Edits to a minibinder against cyanophage Pam3 gp18

The starting design was an 84-residue minibinder that lay against its target with three strands, a loop and its first helix. The target was the cyanophage baseplate Pam3 plug gp18 domain-containing protein, possibly just one domain of it. All structures were predicted, and each effect reflects a model's assessment of the interface rather than a measurement.

Target sequence: MANFYEIPFSPAPQAFRVTLSGVEYTLTVQYRAADDAGWMLDIADANGAPIIGGLPLVTGTDLLAPYAYLGLGGRLWVQGADNPDNTPTFDDLGVGSHVLWVTD

Starting design: PESKEEFMRLARRAERLVQRLREVAGREDIRFAMIGFDEDERVWRAGLFRAIPSGLYEFSEVFRSFEELRELIRRLERELREAQ

Co-folded model of the target and the binder:
């Protein structure tokens, strides 16, 4: 049985702390307009040491699948606004679009 | 398969109501999202989420049917009317 959580992003460049499966991380998001890259997520530990950088917030896949070796304890899924398959826009991140943390 | 589109339409209506409650009634403690397809029960799911101390929103209520979503929509509409 999967447990679902939402990470509450806002549609602005930001950094904030969350606890995922008992471990605190600093999450940073920035929007890259170049090459239509979109919203990008950096994951760092509680002290700011980088763990994963430049993770695109796209739909249709577990964003952490290529990083399973890190053992973060969950999956990241993104759901678009109005159509869950559409990548979050500059204005809709966390407002209609959603980033879900999913644990077993 | 035909029920997927109707489920999504009801879920989007519920999401819009939750967003309005957040904006005008101070209900920043809740969020709403579709969760996806439940392979075991073969139904689409949506969820109401509540804020928790970890900085996340935790899944608090599951909606797996049109009736459940319609009941949620009526509840949200009532709460919104009472806030305005």
């Amino acid at each position: 049985m999967a447990n679902f959580y939402e990470i509450p992003f806002s549609p602005a460049p930001q950094a904030f702390r969350v606890t995922l499966s008992g471990v605190e991380y600093t999450l940073t998001v920035q929007y890259r307009a170049a090459d239509d890259a979109g919203w990008m997520l950096d994951i760092a530990d509680a002290n700011g040491a980088p763990i994963i950088g430049g993770l695109p917030l796209v739909t249709g896949t577990d964003l952490l699948a290529p990083y399973a070796y890190l053992g973060l304890g969950g999956r990241l899924w993104v759901q678009g606004a109005d159509n869950p398959d559409n990548t979050p826009t500059f204005d809709d991140l966390g407002v209609g679009s959603h980033v879900l943390w999913v644990t077993d | 398969p035909e029920s997927k589109e109707e489920f999504m339409r009801l879920a989007r209506r519920a999401e819009r109501l939750v967003q309005r409650l957040r904006e005008v009634a101070g209900r920043e403690d809740i969020r709403f999202a579709m969760i996806g397809f439940d392979e075991d029960e073969r139904v689409w799911r949506a969820g109401l989420f509540r804020a928790i101390p970890s900085g996340l929103y935790e899944f608090s209520e599951v909606f797996r049917s049109f009736e459940e979503l319609r009941e949620l929509i009526r509840r949200l509409e009532r709460e919104l009317r009472e806030a305005q």

The binder's third strand paired with a target strand through backbone hydrogen bonds, from Tyr57 to target Glu6 and from Phe59 to target Phe4. Binder Ile35, Phe49, Ile52 and Leu56 covered a largely hydrophobic surface around target Phe4 and Tyr5. On the binder's first strand, Arg31 formed a salt bridge with target Glu6, while Phe32 and Ala33 met target His98. From the helix, binder Met8, Arg12 and Glu15 reached target Pro84, Asp82 and His98, respectively. Each mutant was made from and compared with the baseline, the best design up to that point. Edits always refer to the binder.

1. Q19M with R31H was strongly disfavored by the calculation. Binder Arg31 had paired with target Glu6, rested on Pro8 and hydrogen-bonded to the Gly94 backbone, whereas binder Gln19 had only grazed target Val95. The mutant could not be placed reliably. A shorter, mostly neutral histidine would probably weaken the salt bridge, although the two edits were not separated.

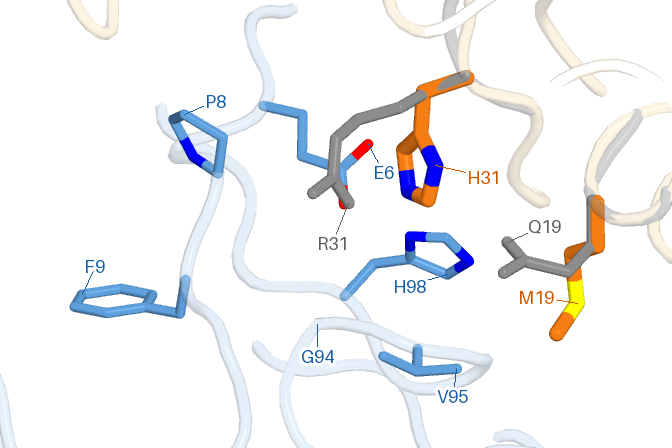
R31H and Q19M laid onto the earlier design's pose, with old side chains gray, new ones orange and target residues, including Glu6, Pro8 and Val95, blue. Here and below, any dashes link polar atoms that lie close in one sampled model; the text follows the consensus of the predictions, so the two can differ.

2. A33S with Y57N ranked far lower than the baseline. Binder Ala33 had sat against target His98, and binder Tyr57 against target Pro8. No dependable complex emerged. Asparagine could in principle keep the strand's backbone bond, but it lacks the flat ring that packs well on proline, which may have mattered.

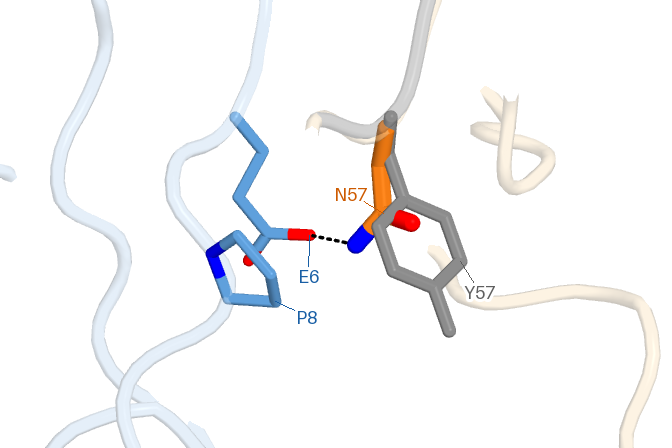
Y57N beside target Glu6 and Pro8.

3. R31E with R45P scored far below the baseline. The first edit put an acid where the binder had formed a salt bridge with target Glu6. The second put proline into the binder's second strand, where Arg45 had only brushed target Phe4. Charge repulsion and strand distortion were both plausible causes, but the mutant's placement was too uncertain to tell.

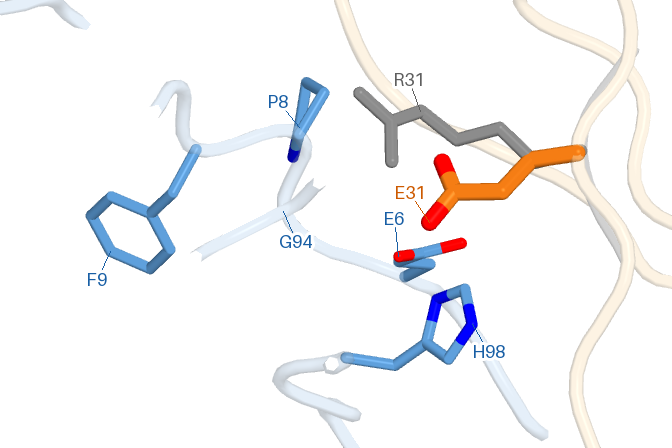
R31E laid onto the earlier design's pose, near target Glu6, Pro8 and Gly94.

4. F49R with A51K was computed to be highly unfavorable. On the binder's second strand, Phe49 had nestled against target Phe4 and Tyr5, while Ala51 had made no lasting contact. The prediction settled on no clear arrangement, perhaps because a charged side chain was a poor substitute in this aromatic cluster.

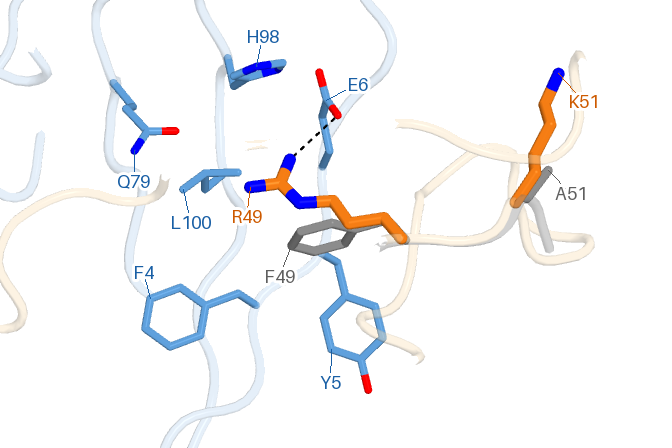
F49R and A51K with target residues including Phe4, Tyr5, Glu6 and Leu100.

5. S54A with E58K ranked higher and became the baseline. In the binder's loop, Ala54 kept the backbone hydrogen bond and packing that serine had made with target Thr19, so those contacts did not need the hydroxyl. On the third strand, binder Lys58 lay against target Tyr5, as glutamate had. The unchanged contacts did not explain the gain or assign it to either edit.

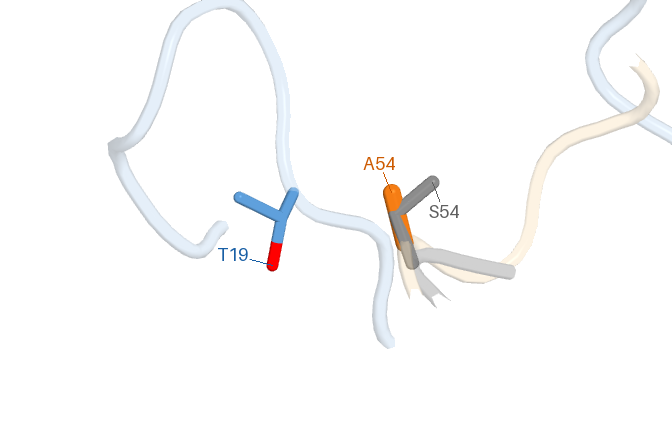
S54A next to target Thr19.

6. I35P with I52V scored far below the new baseline. Binder Ile35 had packed against target Phe4, but proline only skimmed target Gln79. Binder Val52, one carbon smaller than isoleucine, lost steady contact with target Tyr5. Elsewhere, binder Trp44 met target Pro84 and binder Glu15 stopped packing against target His98. This suggested that the interface shifted as the two target rings lost some of their cover.

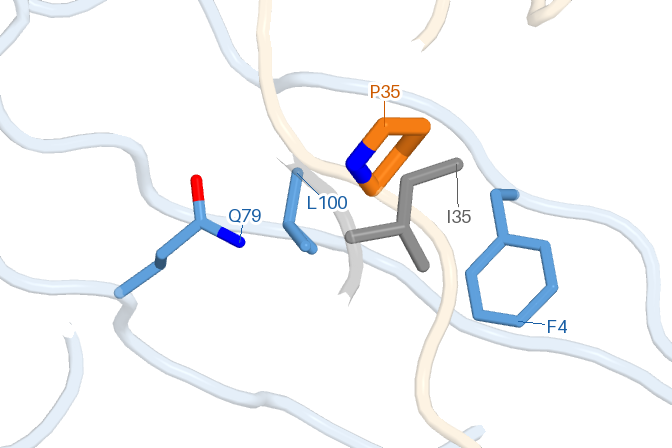
I35P with target Phe4, Gln79 and Leu100.

7. A54H with G55I was heavily disfavored by the calculation. Binder Ala54 had been bonded to the backbone of target Thr19, and binder Gly55 had lightly touched target Pro8 and Val18. No trustworthy new contacts could be read. Two bulky residues may have crowded the entry to the third strand, where glycine also allows backbone angles that isoleucine resists.

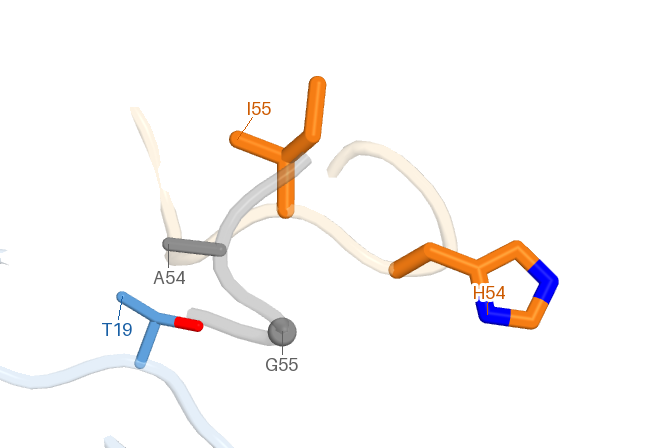
G55I and A54H laid onto the earlier design's pose, beside target Thr19.

8. G55E with L56K ranked far lower. Binder Leu56 had occupied a hydrophobic patch formed by target Tyr5, Ile7, Val18 and Leu20, with binder Gly55 at its edge. The mutant found no reliable position on the target. The cost of burying charges against this nonpolar surface was a likely reason.

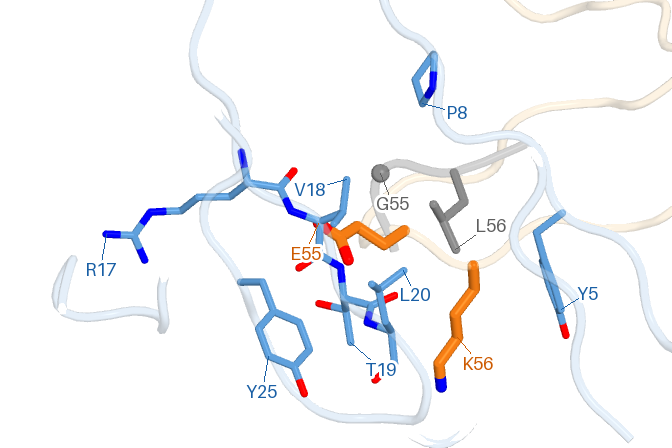
L56K and G55E laid onto the earlier design's pose, near target Tyr5, Pro8, Val18 and Leu20.

9. Y57F with K58I was computed to be very unfavorable. Binder Tyr57 had paired with the backbone of target Glu6 and leaned on Pro8, while binder Lys58 had lain on target Tyr5. The edits removed a hydroxyl and a charge from the third strand and left the docking uncertain. Both new residues normally suit strands, and the old contacts did not account for so large a drop.

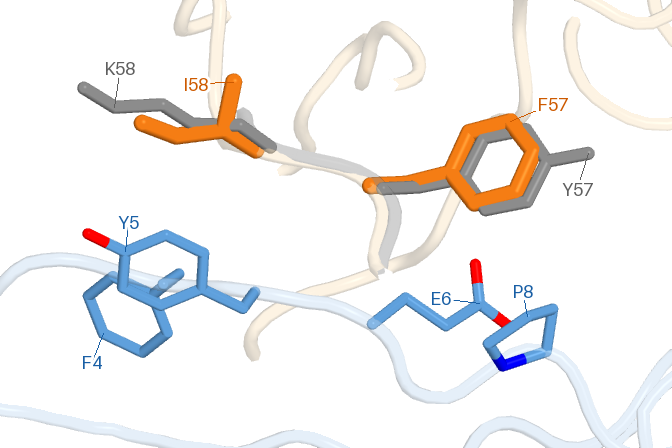
Y57F and K58I alongside target Phe4, Tyr5, Glu6 and Pro8.

10. A25G with F59L scored far above the baseline, and both edits were carried forward. Binder Leu59 kept the backbone hydrogen bond and packing with target Phe4, and binder loop position 25 had no steady contact before or after. The backbone bond from binder Met34 to target Gln79 was lost. Leucine may have fitted the target ring more easily, or glycine may have relaxed the loop, but the contacts established neither explanation.

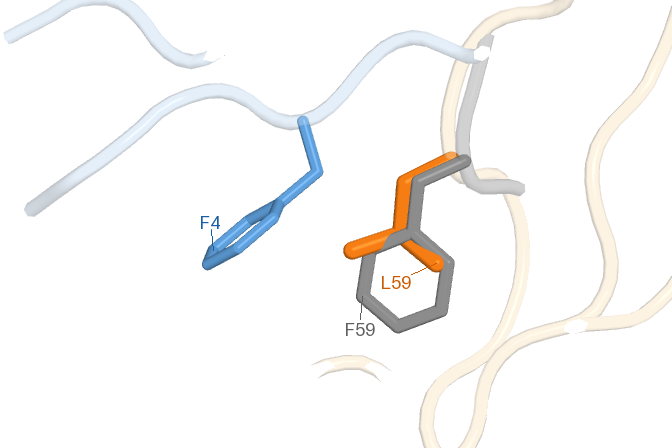
F59L beside target Phe4.

11. F49W with L59M ranked far lower than this baseline. Binder Trp49 touched target Phe4, Tyr5, Glu6 and Leu100, just as Phe49 did by this stage, and binder Met59 kept both interactions with target Phe4. The losses appeared on the binder's helix, where Met8 left target Pro84 and Arg12 left target Asp82. A larger ring or longer chain on the strands may have tilted the helix away.

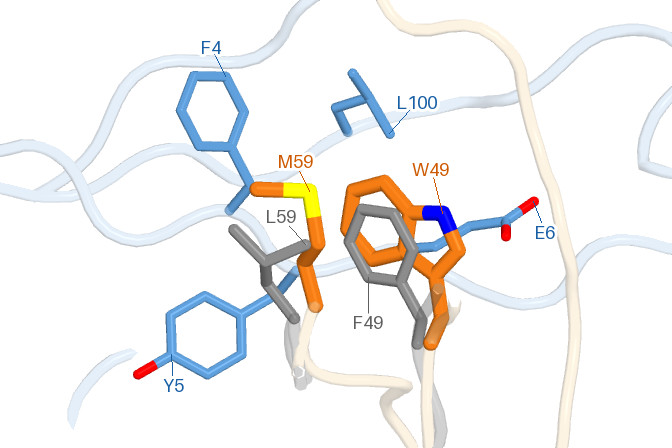
F49W and L59M with target Phe4, Tyr5, Glu6 and Leu100.

12. E15T with A33Y was disfavored by the calculation. Binder Glu15 had hydrogen-bonded to target His98 and packed against it and Gly96, whereas the shorter threonine held no contact. Binder Tyr33 stayed on target His98 and added packing and a hydrogen bond with Glu6. Binder Met34 regained its bond to target Gln79, but binder Met8 and Arg12 lost target Pro84 and Asp82. The new bonds apparently did not offset the loosened helix.

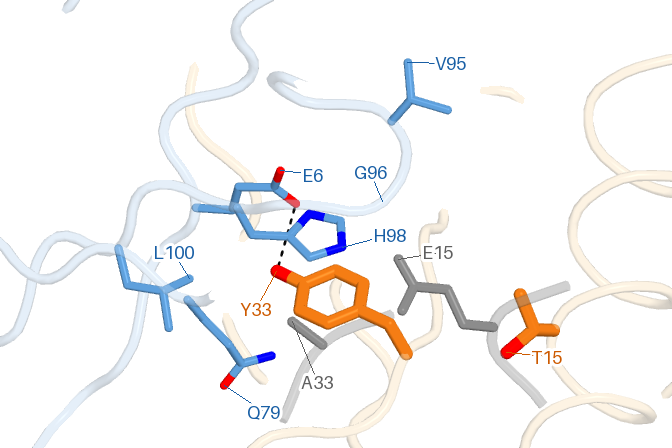
A33Y and E15T near target Glu6, Gln79, Gly96 and His98.

13. Q19S with A33S ranked about level with the baseline and was not kept. Binder Ser19 gave up glutamine's faint contacts with target Val95 and Gly96, and binder Ser33 sat on target His98 as alanine had. This tolerance of A33S pointed to Y57N as the likelier problem in mutant 2, although the background differed.

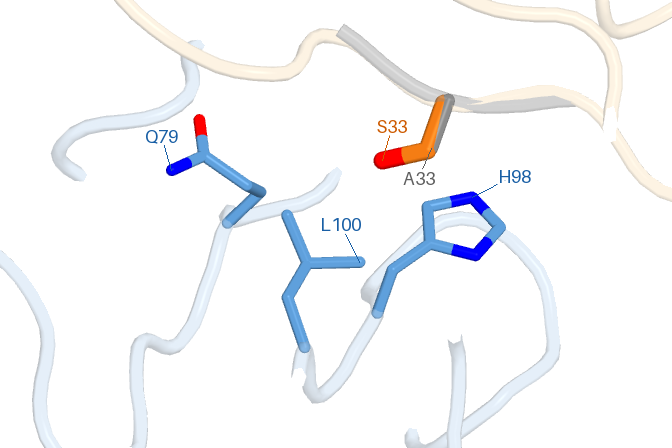
A33S with target Gln79, His98 and Leu100.

14. K58E with L59V was computed to be roughly neutral, leaving the baseline in place. Binder Glu58 still lay on target Tyr5, and binder Val59 preserved the backbone bond and packing with target Phe4. Barring effects that cancelled, position 58 seemed to accept either charge, and position 59 a smaller branched side chain.

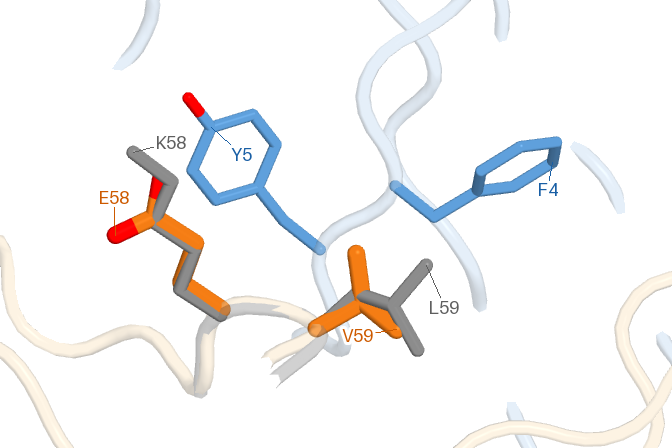
K58E and L59V beside target Phe4 and Tyr5.

15. E15R with K58V scored below the baseline. Binder Arg15 formed a salt bridge with target Asp82 and hydrogen bonds to the backbones of Ala81 and Gly96, but lacked glutamate's bond and packing with target His98. Binder Val58 remained on target Tyr5. The histidine contact may have been worth more than its replacements, or position 58 may have preferred a long polar residue, which would also fit mutant 9.

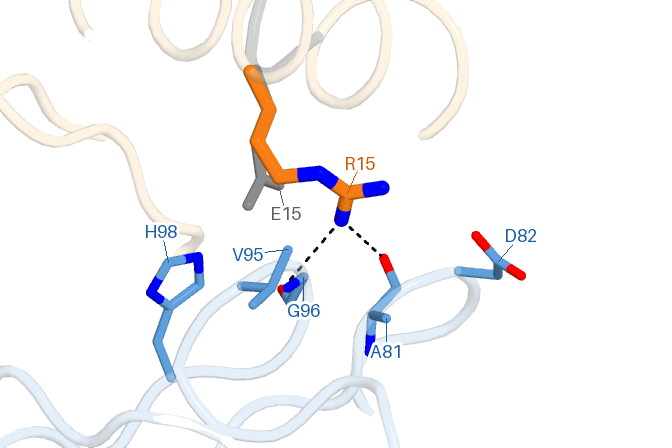
E15R near target Ala81, Asp82, Gly96 and His98.

16. R31H with A33G was strongly disfavored by the calculation. Binder His31 hydrogen-bonded to target Glu6 and the Gly94 backbone, but lost the salt bridge and the packing on target Pro8. Binder Gly33, lacking alanine's methyl group, scarcely reached target His98. Binder Met8, Arg12 and Glu15 also lost packing, which suggested that the first strand helped to seat the helix.

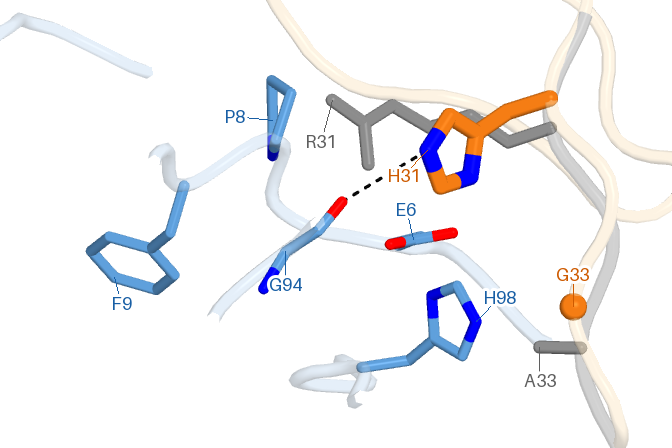
R31H and A33G near target Glu6, Pro8, Gly94 and His98.

17. M8E with R12K scored about the same as the baseline and was not carried forward. Binder Glu8 rested on target Pro84 as methionine had. Binder Lys12 exchanged arginine's contacts with target Asp82 for hydrogen bonds to the backbones of target Ala81 and Gly96, and binder Met34 again bonded to target Gln79. This end of the helix appeared to have several comparable ways to meet the target.

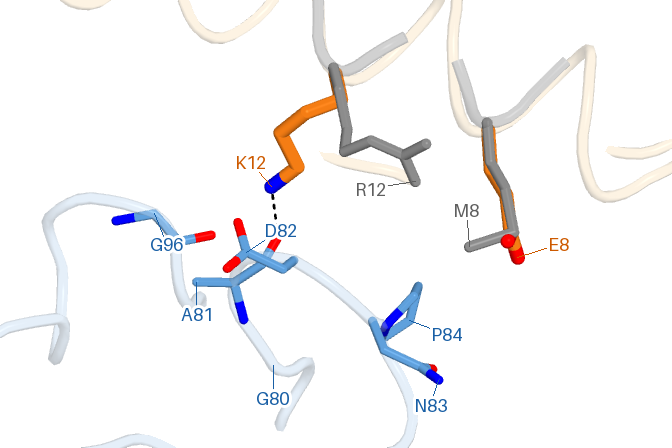
R12K and M8E near target Ala81, Asp82, Pro84 and Gly96.

18. F32L with R45M ranked far lower. Binder Phe32 had made a backbone hydrogen bond to target His98, and binder Arg45 had been only marginally in contact with target Phe4. The mutant gave no convincing complex, which those contacts did not explain. Either side chain might have supported the binder's own fold.

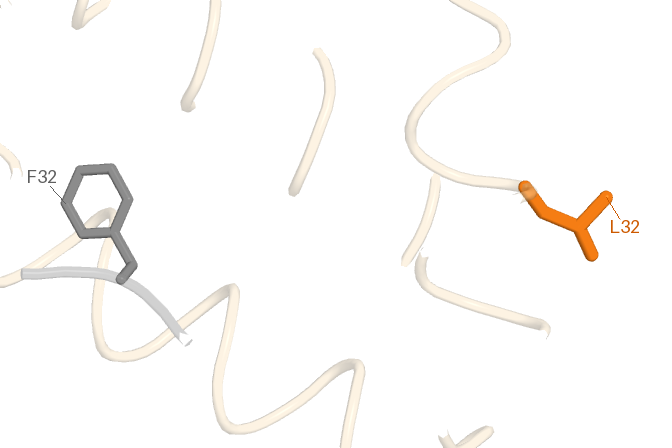
F32L laid onto the earlier design's pose, with no target residue close enough to be drawn.

19. A54L with L56H was computed to be highly unfavorable. Binder Ala54 had fitted against target Thr19, and binder Leu56 among target Tyr5, Ile7, Val18 and Leu20. The mutant's position was unresolved. It combined bulk at position 54, as in mutant 7, with polarity at position 56, as in mutant 8, and either could have been responsible.

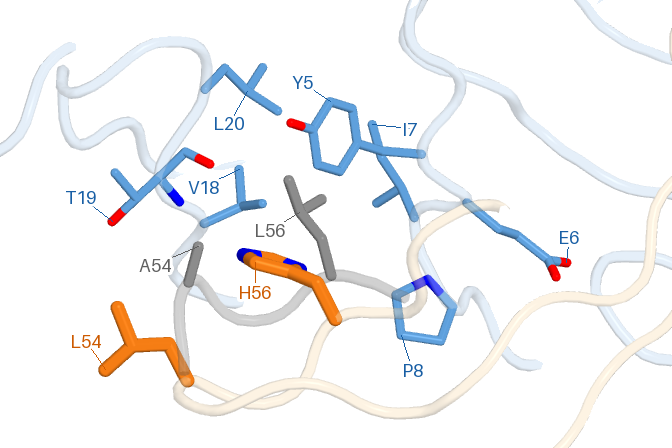
L56H and A54L near target Tyr5, Ile7, Val18, Thr19 and Leu20.

The best design overall was mutant 10, which carried A25G, S54A, E58K and F59L. It ranked far higher than the starting design, and its interface was predicted with confidence.

Final design: PESKEEFMRLARRAERLVQRLREVGGREDIRFAMIGFDEDERVWRAGLFRAIPAGLYKLSEVFRSFEELRELIRRLERELREAQ

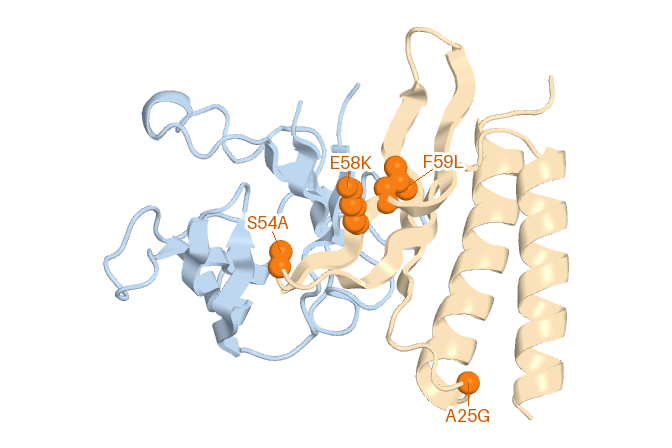
The whole final complex, with the target pale blue, the binder pale orange and side chains that differ from the start shown as orange spheres.

Against this target, the predictions favored backbone pairing from binder positions 54, 57 and 59 to target Thr19, Glu6 and Phe4, supported by closely fitted hydrophobic side chains. Binder Leu56 covered target Tyr5, Ile7, Val18 and Leu20, while binder Ile35, Phe49 and Ile52 gathered around target Phe4 and Tyr5. The best-ranked binders had a small residue at 54, tyrosine at 57, a long residue of either charge at 58, and leucine or valine at 59 together with glycine at 25.

Beside this core, the predictions favored binder Arg31 opposite target Glu6, and binder Glu15 with alanine or serine at 33 against target His98. Binder positions 8, 12 and 19 were more forgiving. Changes to avoid included charge at binder 49, polarity at 56, added bulk at 49, 54 or 55, proline in the strands, and replacement of Arg31 or Phe32. Because every edit came paired with another, these preferences for individual positions remained inferences.